# Editing a nanobody against a stationary phase growth adaptation protein

The target, a stationary phase growth adaptation protein from Gammaproteobacteria: MIYWNDFVCDGITYPLKHLHPEIWEFTQAAKGDKPEKVYKIRIIYSLHCFTVKGGTKLPYSDNRETRSFCFTRYEDSKMLPEIIKTLEAGYVYHTGRQNFLRIDQGTAKEYEVFFTVTRTQGVDLQIYIQSAYLRTRGHTPKAGKIRFAIIAYNTLIGKKISPPRR

The starting nanobody, numbered sequentially along the chain: QVQLVESGGGLVQAGGSLRLSCAASGLTVSTAILGWFRQAPGKEREFVAAIGRGGSTYYADSVKGRFTISRDNSKNTQYLQMNSLKPEDTAVYYCAAIAYIGPSSATLRFYWGQGTQVTVSS

Co-folded model of the target and the binder:
Amino acid sequence: MIYWNDFVCDGITYPLKHLHPEIWEFTQAAKGDKPEKVYKIRIIYSLHCFTVKGGTKLPYSDNRETRSFCFTRYEDSKMLPEIIKTLEAGYVYHTGRQNFLRIDQGTAKEYEVFFTVTRTQGVDLQIYIQSAYLRTRGHTPKAGKIRFAIIAYNTLIGKKISPPRR
Amino acid sequence: QVQLVESGGGLVQAGGSLRLSCAASGLTVSTAILGWFRQAPGKEREFVAAIGRGGSTYYADSVKGRFTISRDNSKNTQYLQMNSLKPEDTAVYYCAAIAYIGPSSATLRFYWGQGTQVTVSS
């Protein structure tokens, strides 16, 4: 579990507690003859959710690497915990290796959230948010859609997720 | 066509209260993440509060204990109750909603209101 220290720059504190580990009770609603199923999911966030590669102006480190604190990513990350919880009723894009969500901001810009889902000790599943950033250049990966509930169930039972049709 | 329309802003003395409303059309607030952001002159837009689909609430540290976000699904409206207002709360307040663009989509969209001015005098 990773708890991020607040970032301090020029005497100003930028809190990071919104990116600390959280237990989310994901409820898969009853459907047809299938009963309701509740998962305890730990959500954890990578250093990449609020930093960028390179640079030494605003260093921020975990136990593996040093990156540069990014005010834009930091501010965009404030809604990230609630964005993840929309998975309860939603689909994700799945490339066969990664999951991601898109948030269209009503401009040419797109906020993209990349994550993995694994089994873990102490709870049913862990969601690791690998990155979350505003895409201004390049191309979004091509991927099909799959319901998050299918990802959660198959991961819990150790079944591999086949890439969905595009 | 999604629209978010704020109301309830204005001028208030420090220590006072205001309630902001944000009426939605073209989306259903009960299925969305709802929130408020603010932007003071010369500053970046900052997060104020959010309420998730399940009713969980989240607040910026600077407003916690003073502001309350809520929603009324029957009126398709969200609210920000602002108490114990300080001059530092002076800003344009924007309501926001995040919702899937369709029932079988993995794409969410961020919708914004036009903003309402809140001015807190000392």

All structures and binding effects here are model predictions, and experiments might show otherwise.

1. R109K changed a CDR3 arginine that formed a salt bridge with target D104. Once the edit was made, the predicted interaction stayed about the same, and the parent was kept. Lysine still rested against D104 but lost the salt bridge, suggesting that this particular pairing was dispensable.

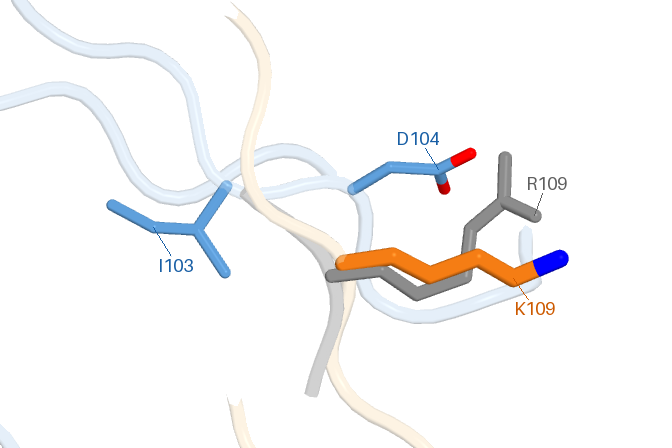
R109K near target I103 and D104, with the old side chain gray, the new one orange and target residues blue. The close-ups each come from a single predicted structure, whose polar contacts are dashed; the text counts only contacts that most of the models share.

2. G52E replaced a CDR2 glycine that only grazed target E82. In this variant, the binder's modelled hold was far weaker, and the edit was dropped. No reliable pose emerged. Glutamate may have crowded the site while bringing a negative charge up against E82.

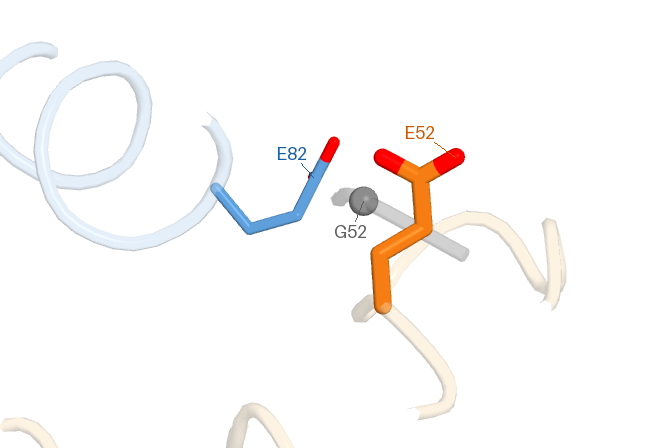
G52E beside target E82.

3. F110P altered a CDR3 phenylalanine that lay against target I103 and Q105 and shared a backbone hydrogen bond with D104. With proline installed, the nanobody was predicted to be a far inferior binder, so the parent stayed. The model could not place it confidently. Proline lacks an amide hydrogen and restricts the backbone, which probably disrupted pairing with the target's strand.

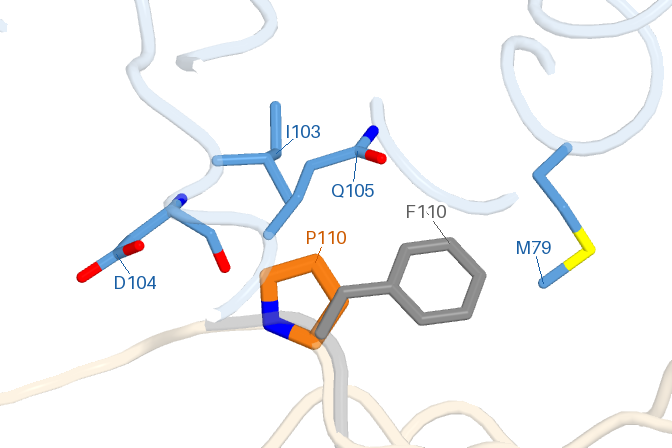
F110P laid onto the parent's pose, with target M79, I103, D104 and Q105.

4. G52Y returned to the glycine at the edge of target E82. The variant's computed binding underperformed the parent's, and it was set aside. Tyrosine reached target E82 and K85, and binder Y100 gained a hydrogen bond to target Y91's backbone. However, binder I33, Y100 and S104 lost packing against target I83, T86 and Y91, respectively. As a neutral residue also hurt, bulk at position 52 seemed to be a problem.

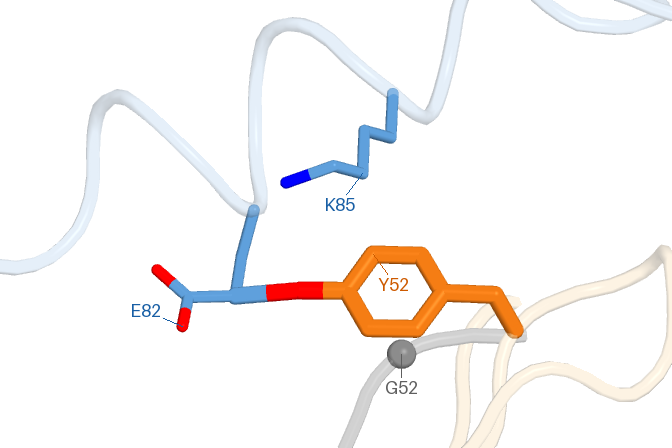
G52Y with target E82 and K85.

5. L108M swapped a CDR3 leucine that touched target T86 and I103 and made backbone hydrogen bonds with R102 and D104. Predicted affinity turned out essentially unchanged, and leucine stayed. Methionine kept those contacts, with minor packing changes nearby, probably because it is similarly sized and hydrophobic.

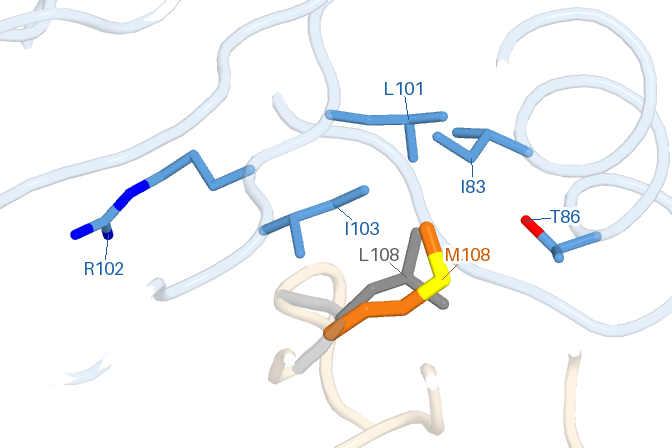
L108M among target I83, T86, L101, R102 and I103.

6. S104N changed a CDR3 serine that leaned on target Y91 and hydrogen-bonded through its backbone to target K145. As a result, modelled affinity roughly held, and the parent was retained. Asparagine preserved these contacts and added a hydrogen bond to Y91. Such bonds often gain little because they replace bonds to water.

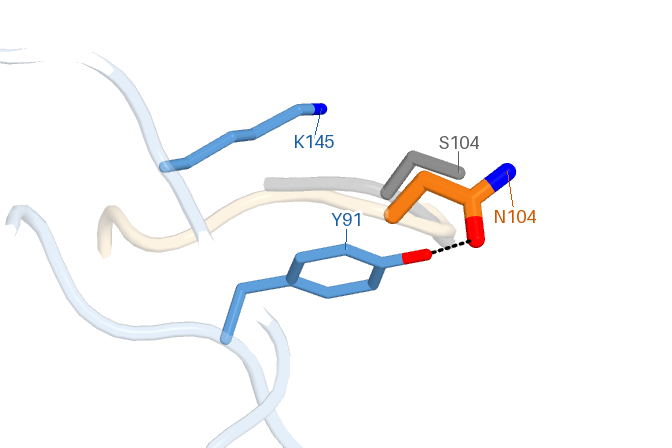
S104N with target Y91 and K145.

7. R53K edited a CDR2 arginine that brushed target K85, T86, E88 and A89. With this edit made, the predicted interaction remained at about the parent's level, so arginine stayed. Lysine only skimmed target E82. Neither side chain was firmly engaged, which likely made the exchange neutral.

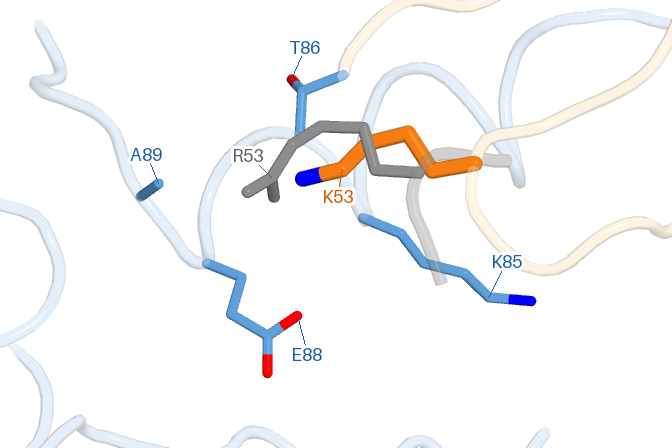
R53K near target K85, T86, E88 and A89.

8. Y58R replaced a CDR2 tyrosine with no consistent target contact. In this variant, the binder's computed hold was stronger, and it became the parent. Arginine formed salt bridges with target E22 and E82 and lay against P81, while binder S56 gained a hydrogen bond to E82. Reaching these acids apparently outweighed the nearby positive charge of target K85.

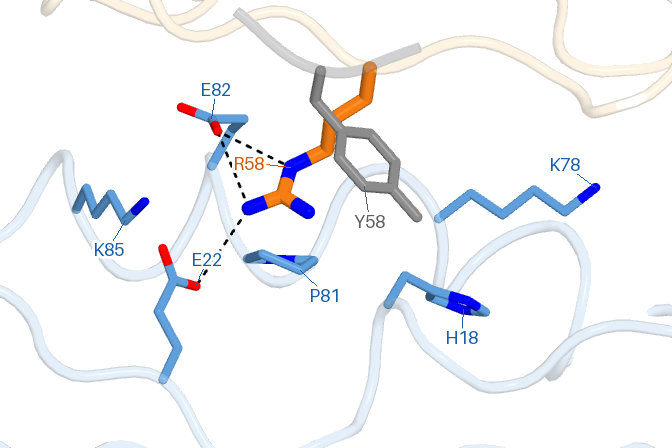
Y58R with target H18, E22, K78, P81, E82 and K85.

9. L108F revisited the leucine that sat against target T86 and I103 and paired with the backbone of R102 and D104. With phenylalanine installed, the design was predicted to be an inferior binder and was discarded. Position 108 kept its contacts, but binder Y100 lost its hydrogen bond and packing with target T86, and binder R58 lost its salt bridge to target E82. The rigid ring may have nudged the interface apart where methionine had fitted.

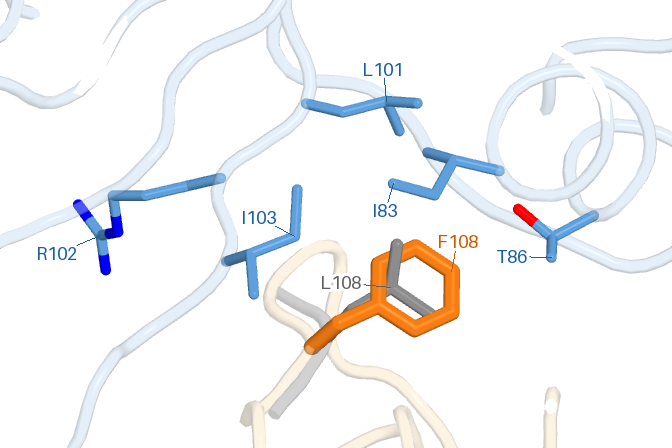
L108F among target I83, T86, L101, R102 and I103.

10. F110I again changed the phenylalanine touching target I103 and Q105 and bonded to the backbone of D104. The variant's modelled binding outperformed the parent's, and the edit was carried forward. Isoleucine had the same partners, so the contacts did not explain the gain. Its branched shape favors extended backbones and may have supported the strand pairing that proline would disturb.

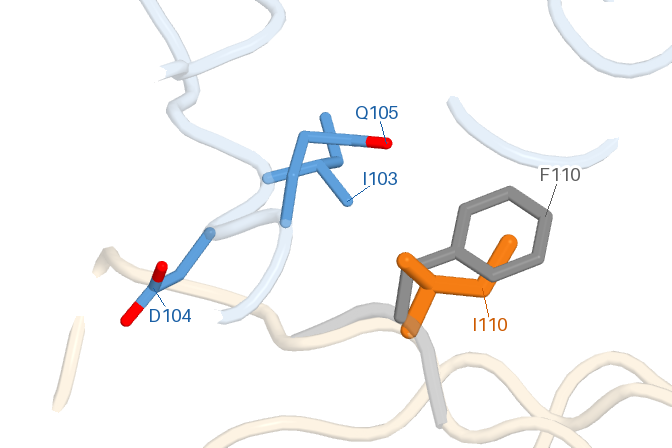
F110I with target I103, D104 and Q105.

11. I33W enlarged a CDR1 isoleucine that rested on target E82, I83 and T86. Predicted affinity turned out higher, and this became the parent. Tryptophan lay against target T86 and G90 and hydrogen-bonded to the backbone of E88. The pose shifted too: binder F37 met target E82, and binder E44 met target K78 while nearing the like-charged E75. Binder F47 and A50 left target M79, and binder R53 left T86. The gain may have come from the ring's reach into the loop beyond the target's helix, from the new seating, or both.

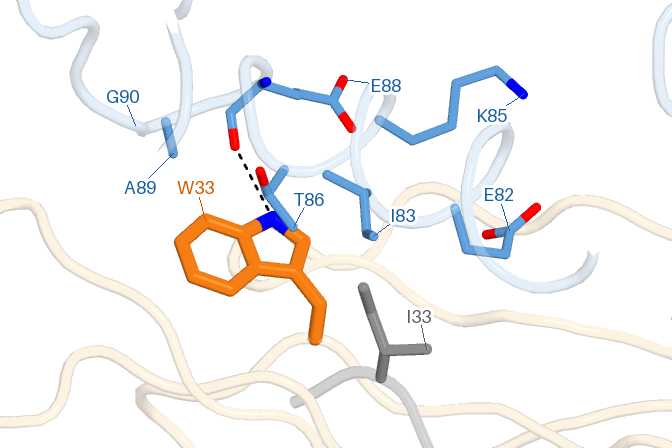
I33W with target E82, I83, K85, T86, E88, A89 and G90.

12. R109Y replaced the arginine salt-bridged to target D104. As a result, computed affinity decreased sharply, and the edit was rejected. No dependable pose was found. Since lysine had been tolerated earlier without the salt bridge, this position probably needed a positive charge, a flexible side chain, or both.

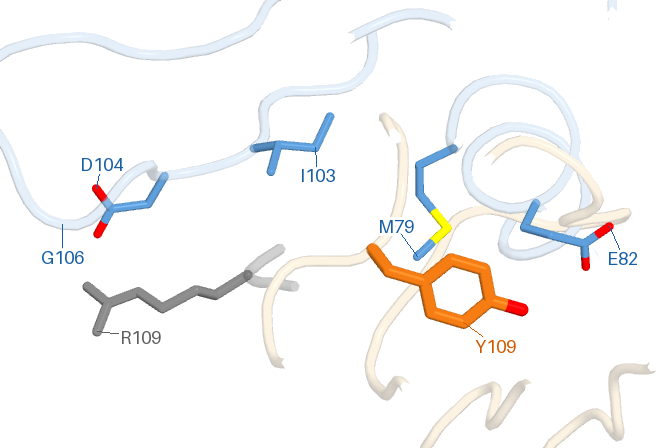
R109Y laid onto the parent's pose, with target M79, E82, I103, D104 and G106.

13. I98F changed a CDR3 isoleucine nestled against target M79, E82, I83 and T86. Once the edit was made, the predicted interaction was undermined, and isoleucine stayed. Phenylalanine kept the other partners but lost T86. Binder L108 picked up target I103, while binder E44 slipped off target K78. The flat ring probably matched this helix face less well than a compact, branched side chain.

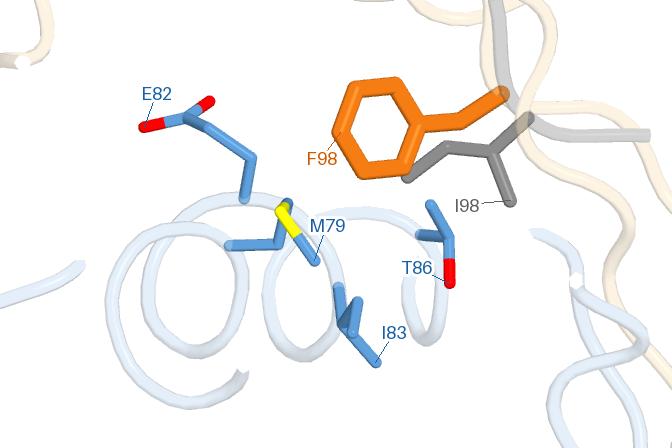
I98F against target M79, E82, I83 and T86.

14. L108D altered the leucine that now touched target T86 and still paired with the backbone of R102 and D104. In this variant, the binder's modelled hold was much weaker, and the parent stood. The pose became uncertain. Aspartate likely put a charge into a hydrophobic spot, close to the acidic target D104.

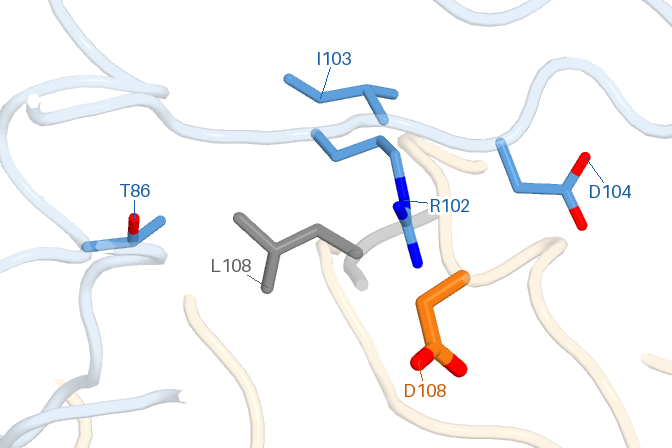
L108D laid onto the parent's pose, with target T86, R102, I103 and D104.

15. S104D changed the serine whose backbone bonded to target K145. With aspartate installed, the design was predicted to be a roughly equivalent binder, and serine was kept. Aspartate made only glancing contact with K145, and binder F37 lost touch with target E82. No salt bridge formed, and as with asparagine, the side chain seemed to matter little.

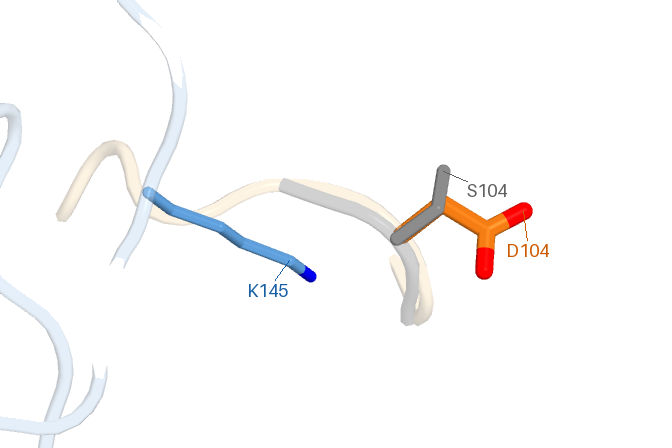
S104D beside target K145.

The best design carried I33W+Y58R+F110I and was predicted to bind far better than the starting nanobody, with a confidently modelled interface.

Its sequence: QVQLVESGGGLVQAGGSLRLSCAASGLTVSTAWLGWFRQAPGKEREFVAAIGRGGSTRYADSVKGRFTISRDNSKNTQYLQMNSLKPEDTAVYYCAAIAYIGPSSATLRIYWGQGTQVTVSS

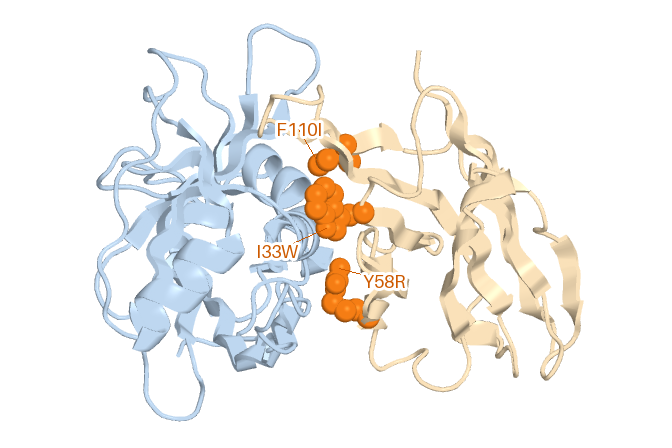
The final complex, with the target pale blue, the binder pale orange and the side chains that differ from the start as orange spheres.

The predictions favored a binder that paired CDR3 with the target's R102–D104 strand while covering the helix face of M79, E82, I83 and T86. Binder positions 108 and 110 supplied the backbone pairing. Leucine or methionine suited 108, and isoleucine was best at 110, where it ended up against target M79, I83 and I103. Between them, 109 favored arginine or lysine beside target D104. On the helix, the models preferred isoleucine at binder 98 and arginine at 58, whose salt bridge to target E82 was present in the final design. Tryptophan at 33 extended the interface to the target's E88–G90 loop.

Binder positions 53 and 104 tolerated the polar swaps tried, without predicted gain. The predictions argued against enlarging G52 to glutamate or tyrosine, placing proline at 110 or aspartate at 108, and putting the tested aromatic rings at 98, 108 or 109.